The target was the polysaccharide biosynthesis protein from Kurthia, or possibly one domain of it.

Target sequence: MPVKLVNTIRTKKGFGEAVAQRFATPKSVASAQGFIRMEVLINEKNHDYDEVKICTNWDTKSDFNAWFTSEEAVNTHKRVAKEEDSPMLGNDVSIYEVKYEHYPAVPAK

Starting nanobody, numbered sequentially along the chain: QVQLVESGGGLVQAGGSLRLSCAASRRTSSINMMAWFRQAPGKEREFVAKIDLDDGSATYGDSVKGRFTISRDKGKNTVYLQMDSLKPEDTAVYYCAAWDLKLYWGLTPRPLYWGQGTQVTVSS

The two are predicted to dock like this:
Amino acid sequence: MPVKLVNTIRTKKGFGEAVAQRFATPKSVASAQGFIRMEVLINEKNHDYDEVKICTNWDTKSDFNAWFTSEEAVNTHKRVAKEEDSPMLGNDVSIYEVKYEHYPAVPAK
Amino acid sequence: QVQLVESGGGLVQAGGSLRLSCAASRRTSSINMMAWFRQAPGKEREFVAKIDLDDGSATYGDSVKGRFTISRDKGKNTVYLQMDSLKPEDTAVYYCAAWDLKLYWGLTPRPLYWGQGTQVTVSS
């Protein structure tokens, strides 16, 4: 069953673009088994904060779990926390089963 | 900050069994995976088993397949390691570990919480 992960990040107002830019260059996730695509979304409509969504699609939840729990993660728990704190107000992560996908119809001609 | 507490270690005769437990000190729904690792003196830390807390799917290291079983309490951040047919080579400090989905950033795998470890000694 394909899955979509959505990390919804709230940033201090004016920092949404800077936070989104951290995700502009692909890293190890782009080479992970079962990785389909990543989208970085921004919404600056709220007056009090900016919103950034990091969305990834995977062939299976097991593929995501394998990448997420890789040996690199085992050794890095203390080193990452500092980069995640500046200008973030908070985040929430959800995992969705992708039940249906629809694409543009293929022309008959 | 999450703190993991292991219990159930001890001394056991070869061929015997032990059951380890690990519980998170704070309740949070964002911990999605938990695991056991072990480290014998002078050796690198070895993966033992991991489990998805939501659906219970488990993965095992080659050296323990068929002898060890990881399980969890559904709806809680608690895991168990049932260790059967123990061998002297299983002697190690066993560590509980957890991944927190809230620290997922989309580009790199992140981060692990570790327990302090519990000693398992298997005598011949």

All structures and outcomes here were computed rather than measured, with each edit judged from a predicted complex.

## W105I

The W105I mutant was predicted to bind about as well as the starting nanobody, which remained the working design. In the binder's CDR3, W105 had lain against target I9, F23 and M88, whereas the smaller isoleucine reached only F23. The indole's extra hydrophobic contact apparently added little in this pose.

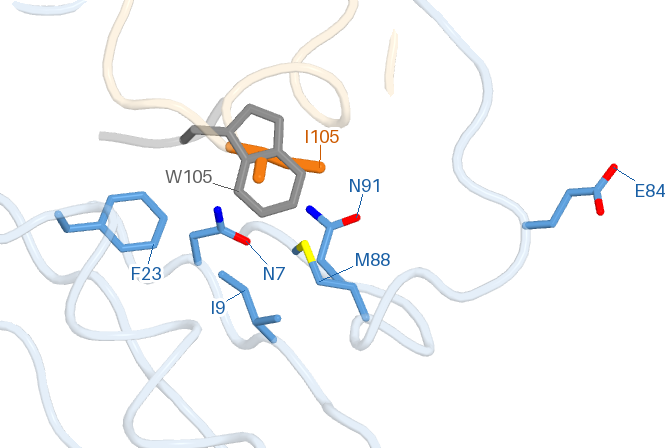
W105I near target I9, F23 and M88, with the old side chain in gray, the new one in orange and target residues in blue. Each close-up shows one of several predicted models, with close polar atoms joined by dashes; some don't hold up in repeat predictions, and the text doesn't count them.

## D55E

Carrying D55E, the binder was expected to bind much like the working design. D55 in CDR2 had only grazed target K61, and the longer glutamate formed a salt bridge with it. Binder D52 and D54 already paired with that lysine, which may have left little to gain. The edit was dropped.

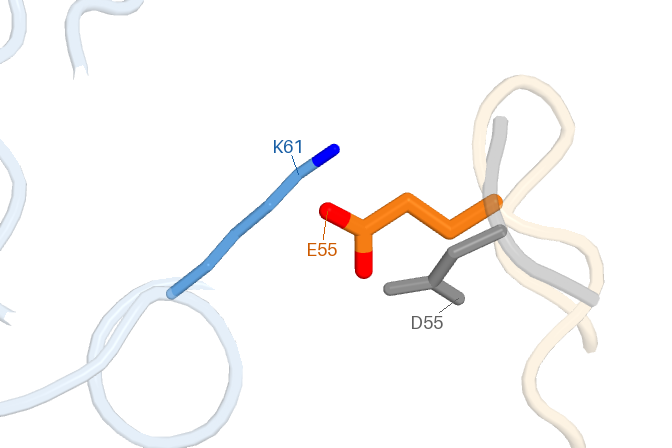
D55E beside target K61.

## W105L

All told, the W105L mutant bound no differently in the model and was set aside. Of tryptophan's partners, leucine kept only target M88. The pose shifted, and binder K102 and Y104 lost their backbone hydrogen bonds to target N91 and N7, at no evident net cost.

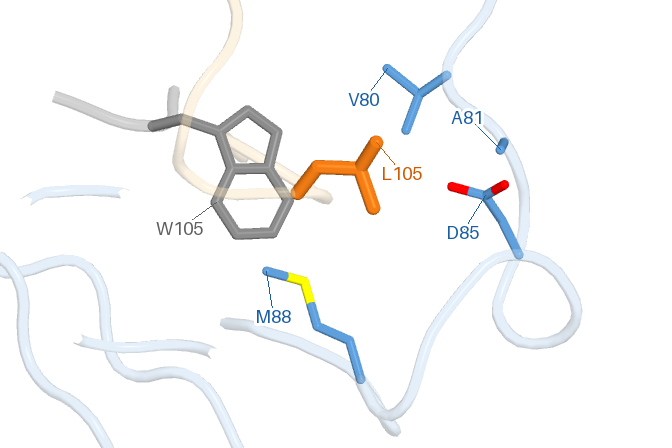
W105L near target V80, A81, D85 and M88, with the old binder laid onto the new pose.

## W105D

Following W105D, predicted binding stayed about level, so tryptophan was retained. Aspartate touched only target F23, while binder Y104 gained contact with target N7. Since even a small, charged residue was tolerated, the starting pose seemed to depend little on this side chain.

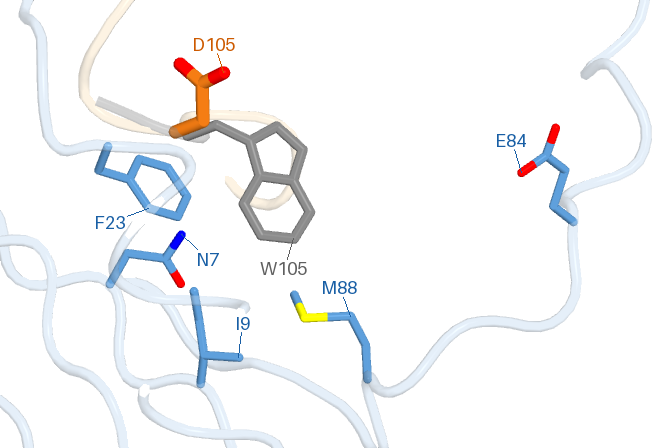
W105D near target I9, F23 and M88.

## D52Q

D52Q left the binder likely looser than the working design and was rejected. D52 in CDR2 had made a salt bridge with target K61 and a hydrogen bond to N65 on the same helix. The mutant could not be placed reliably, but losing the negative charge beside that lysine was a plausible cause.

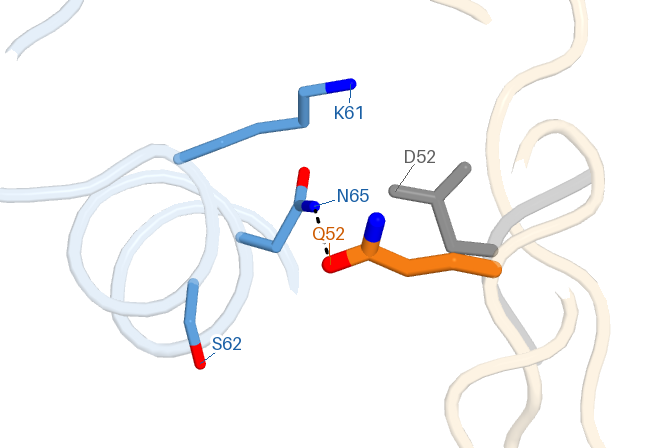
D52Q near target K61, S62 and N65.

## W99Q

Carrying W99Q, the binder was predicted to bind worse, so W99 stayed. This CDR3 tryptophan had rested on target F68 and T69 and hydrogen-bonded to the F68 backbone. No dependable pose emerged for the mutant. Glutamine can also donate a hydrogen bond, so the broad ring was probably what it failed to replace.

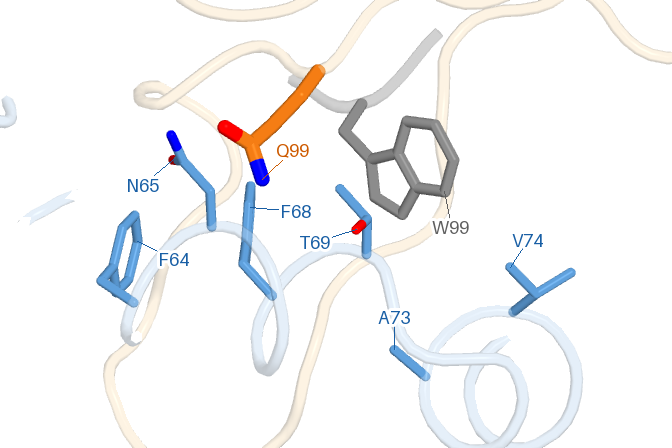
W99Q near target F64, N65, F68 and T69.

## M33Y

All told, the M33Y mutant had about the same computed affinity and was not kept. Tyrosine at this CDR1 position covered target N65 and T69 just as methionine had, while neighboring binder N32 lost contact with target F68. The ring found no new partner.

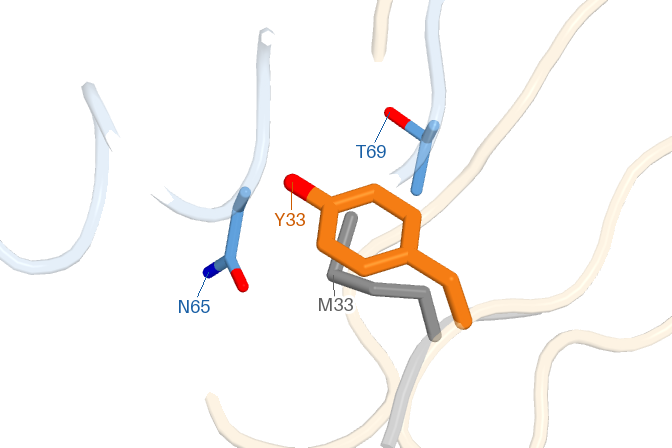
M33Y beside target N65 and T69.

## N32Y

Following N32Y, the binder was predicted to bind more tightly, and this mutant became the working design. N32 in CDR1 had touched only target F68. Tyrosine spread across K61, F64, N65, F68 and the strand residue I95, and hydrogen-bonded to N65. An aromatic ring with a polar tip appeared to suit this partly hydrophobic, partly polar surface. Elsewhere, binder D55 gained a salt bridge with target K61, and binder P111 met target V80.

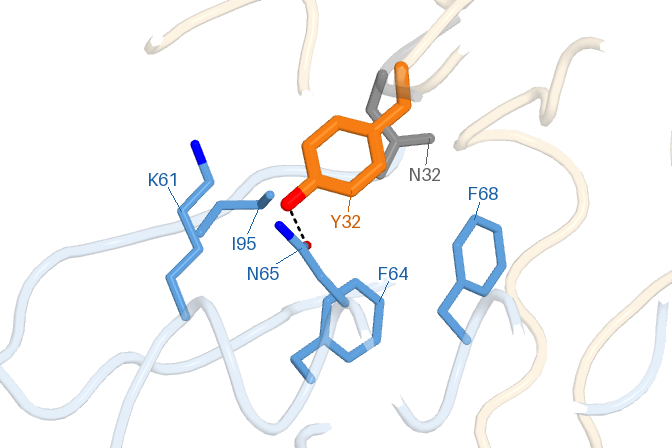
N32Y among target K61, F64, N65, F68 and I95.

## Y32K

Y32K made for a likely weaker binder than the working design and was discarded. Lysine kept the hydrogen bond to target N65 and contact with F68 and I95, but left F64 and brought a positive charge close to target K61. Repulsion and the missing ring may both have contributed. Binder L107 also lost its backbone hydrogen bonding to target S28.

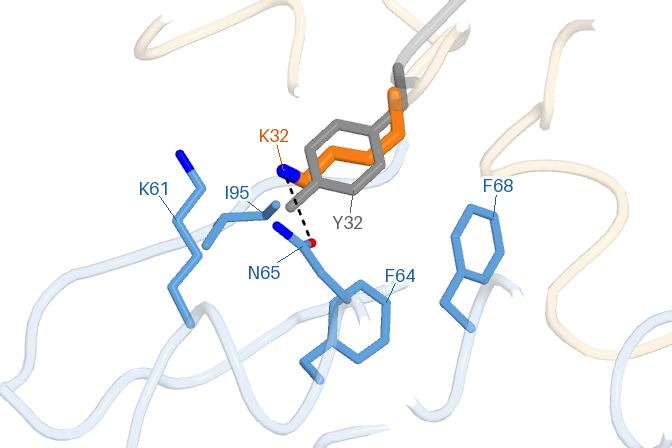
Y32K among target K61, F64, N65, F68 and I95.

## D100W

Carrying D100W, the binder was modelled as binding like the working design, and the edit was not adopted. Old and new side chains at this CDR3 position only brushed target F68, so the added bulk covered essentially no more of the target. Binder L107 lost a hydrogen bond to target S28, and binder P111 left target V80.

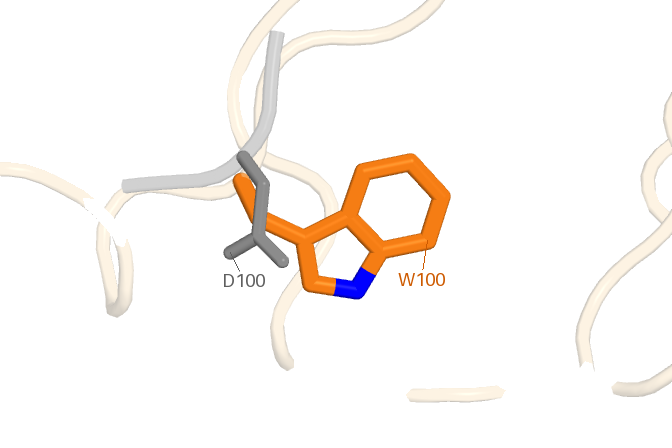
D100W, with no target residue close enough to be drawn.

## G106R

All told, the G106R mutant bound about equally in the prediction, so glycine stayed. G106 in CDR3 had sat loosely near target V29, M38, I54, T56 and W67. Arginine instead hydrogen-bonded to the backbone of target K82. That gain may have been offset nearby, where binder Y104 lost its hold on target N7 and F68, and binder L107 its backbone pairing with target S28.

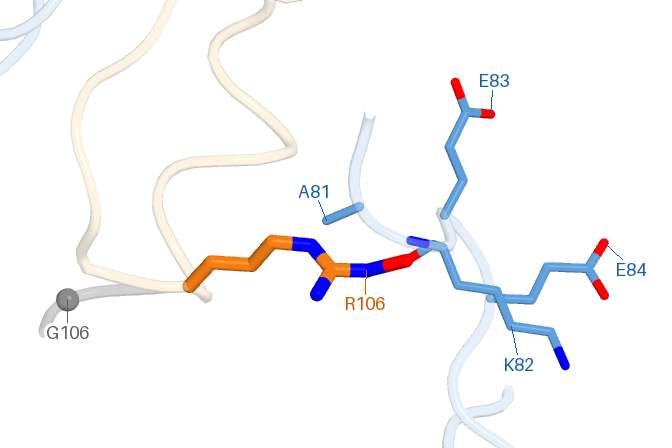
G106R near target A81, K82, E83 and E84, with the old binder laid onto the new pose.

## L101I

Following L101I, expected binding was essentially unchanged, and the edit was dropped. L101 in CDR3 had occupied a hydrophobic patch formed by target F64 and F68 on the helix and V93 and I95 on a strand. Isoleucine, of the same size but branched differently, kept all but I95, which seemed to be enough.

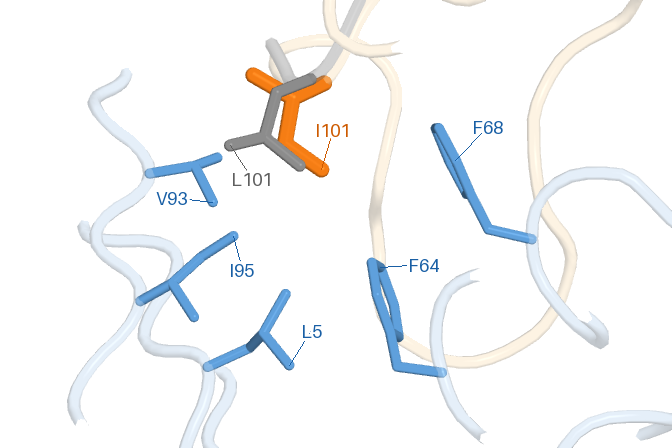
L101I among target L5, F64, F68, V93 and I95.

## L101F

L101F gave a binder likely tighter than the working design and was carried forward with N32Y. Phenylalanine kept all of leucine's partners, and its backbone took over the hydrogen bond to target N91 from binder K102. The larger ring probably filled the patch better and suited the target's aromatic F64 and F68. The gain came even though binder Y104 lost contact with target L5 and a hydrogen bond to T56.

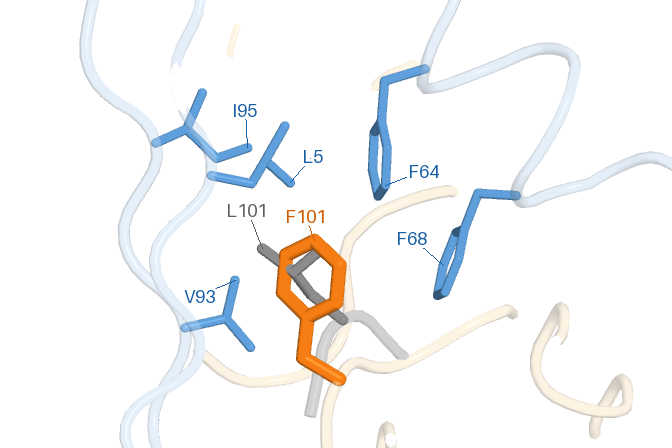
L101F among target L5, F64, F68, V93 and I95.

## D100K

Carrying D100K, the binder was predicted to bind far worse, and the edit was rejected. D100 had hardly touched the target, and the mutant had no trustworthy pose, so contacts did not explain the drop. Neutral tryptophan had been tolerated in the earlier background, which suggested that the positive charge might be the problem.

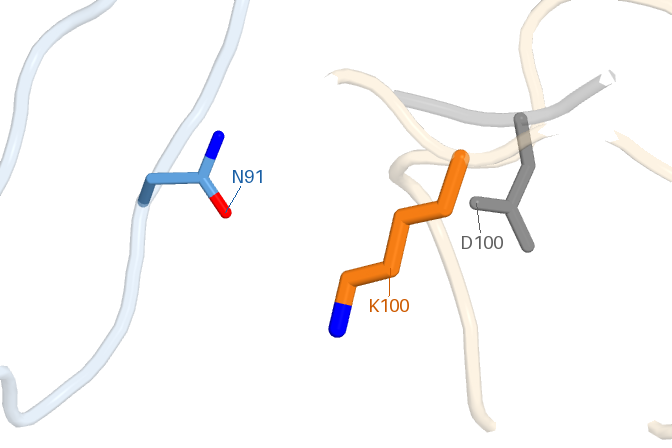
D100K near target N91.

## Y32I

All told, the Y32I mutant bound much more weakly in the model, so Y32 stayed. The prediction did not settle on a pose. Isoleucine is shorter than tyrosine and has no polar group, so it presumably could neither span the surface from target K61 to I95 nor hydrogen-bond to N65.

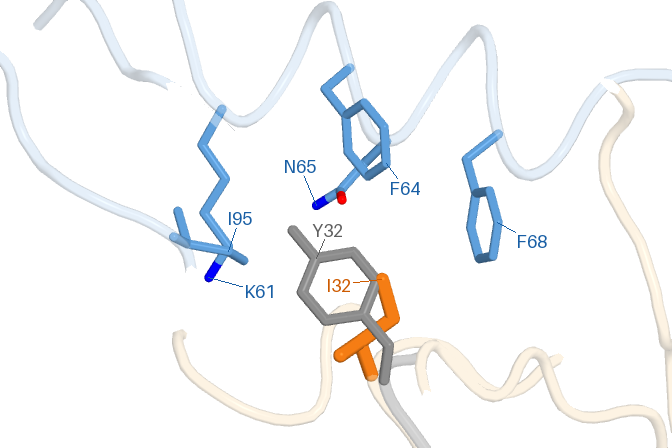
Y32I among target K61, F64, N65, F68 and I95.

## F101Y

Following F101Y, predicted binding fell sharply, and phenylalanine was kept. The mutant's placement was too uncertain to read contacts from. Tyrosine adds only a hydroxyl, which may have been too bulky or too polar for the hydrophobic patch between target F64, F68, V93 and I95.

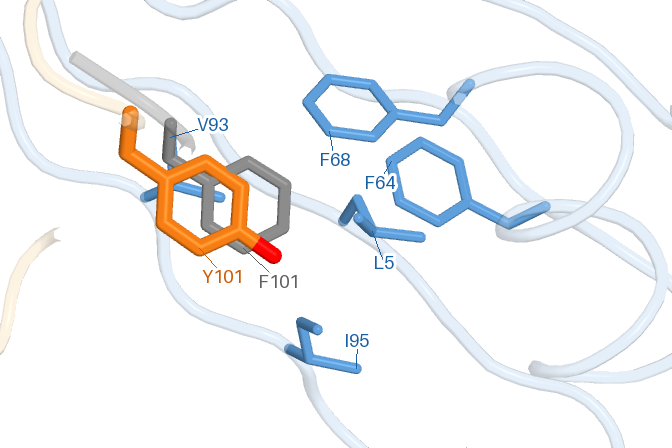
F101Y among target L5, F64, F68, V93 and I95.

## Y32Q

Y32Q left the binder likely far looser than the working design and was discarded. Glutamine made no consistent contact with the target, and the backbone hydrogen bond to target N91 passed from binder F101 back to K102. Taken with lysine and isoleucine, this suggested that neither polarity nor hydrophobicity could stand in for tyrosine's broad ring and hydroxyl.

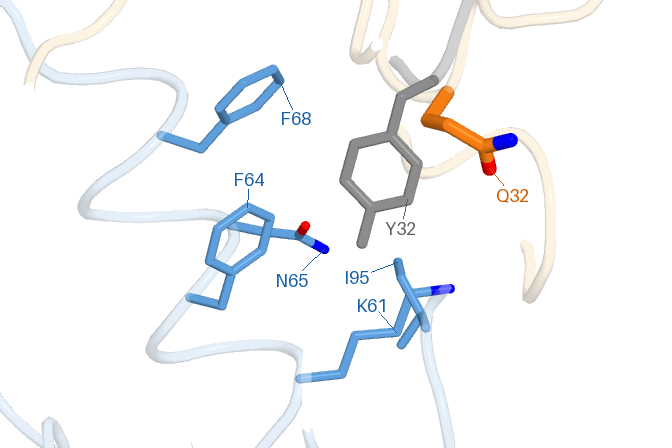
Y32Q among target K61, F64, N65, F68 and I95.

## F101V

Carrying F101V, the binder was expected to bind worse, so F101 remained. Valine reached only target V93, giving up F64, F68 and I95, and the hydrogen bond to target N91 again reverted to binder K102. Valine was hydrophobic like leucine, isoleucine and phenylalanine, but probably too small to fill the patch.

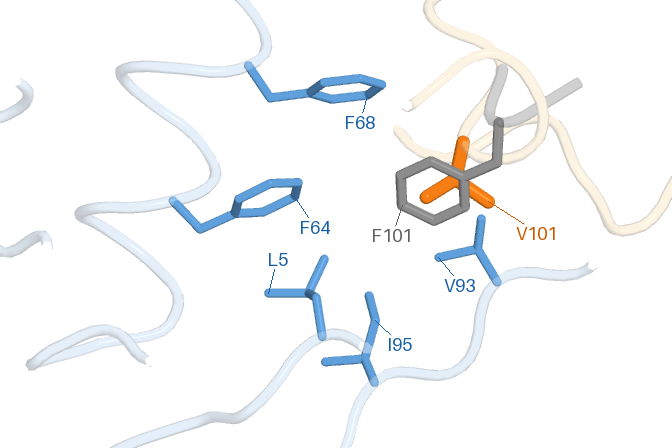
F101V among target L5, F64, F68, V93 and I95.

## P111Q

All told, the P111Q mutant was predicted to bind more strongly and became the working design. P111 in CDR3 had rested against target H77, while glutamine held no lasting contact. The pose shifted, and binder L103 now lay against target I9, M88 and N91. Binder F101 lost target I95, and binder Y104 lost its contacts with target N7 and W67. The benefit therefore looked indirect, perhaps because removing proline's backbone constraint let the loop settle differently.

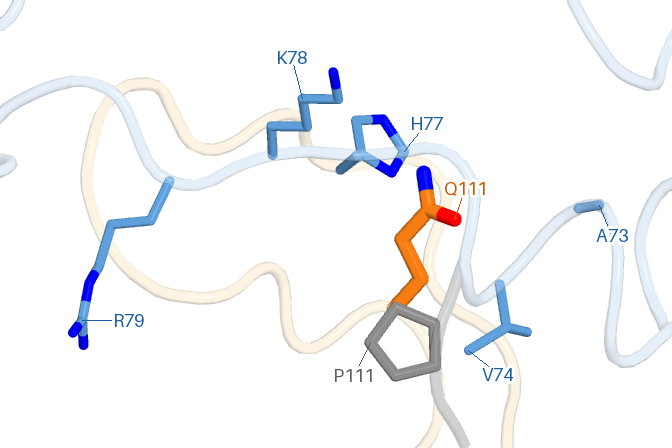
P111Q near target A73, V74, H77, K78 and R79.

## Final design

The best design combined N32Y+L101F+P111Q. It was predicted to bind far better than the starting nanobody, with moderate confidence in the modelled interface.

Final sequence: QVQLVESGGGLVQAGGSLRLSCAASRRTSSIYMMAWFRQAPGKEREFVAKIDLDDGSATYGDSVKGRFTISRDKGKNTVYLQMDSLKPEDTAVYYCAAWDFKLYWGLTPRQLYWGQGTQVTVSS

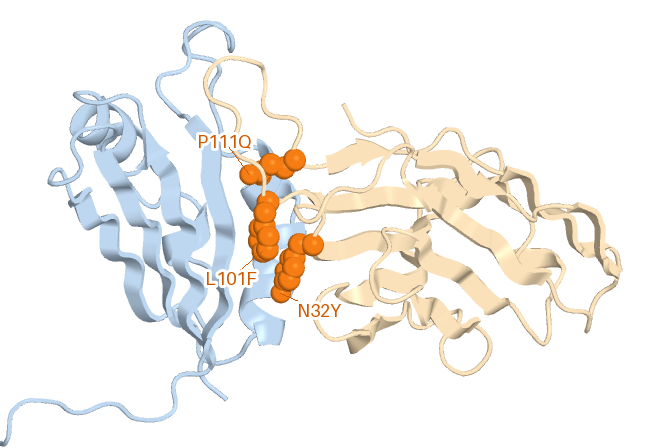
The whole final complex, with the target in pale blue, the binder in pale orange and the side chains that differed from the start as orange spheres.

The predictions favored aromatic side chains around target F64 and F68. Binder position 32 did best with tyrosine, which covered these residues and hydrogen-bonded to target N65. Position 101 did best with phenylalanine, against target F64, F68 and V93, and position 99 preferred tryptophan to glutamine over target F68 and T69. They also favored negative charge around target K61, supplied by binder D52, D54 and D55, although only D52 was tested by removing its charge.

Glutamine was favored over proline at binder position 111, apparently for the way CDR3 then sat. In that pose, binder L103 covered target I9 and M88, and binder W105 lay on target V19, R22 and S86 to M88. Position 105 had tolerated substitution earlier but was not retested there.

The choices to avoid, by these predictions, were lysine, isoleucine or glutamine at binder position 32, glutamine at 52 or 99, lysine at 100, and tyrosine or valine at 101.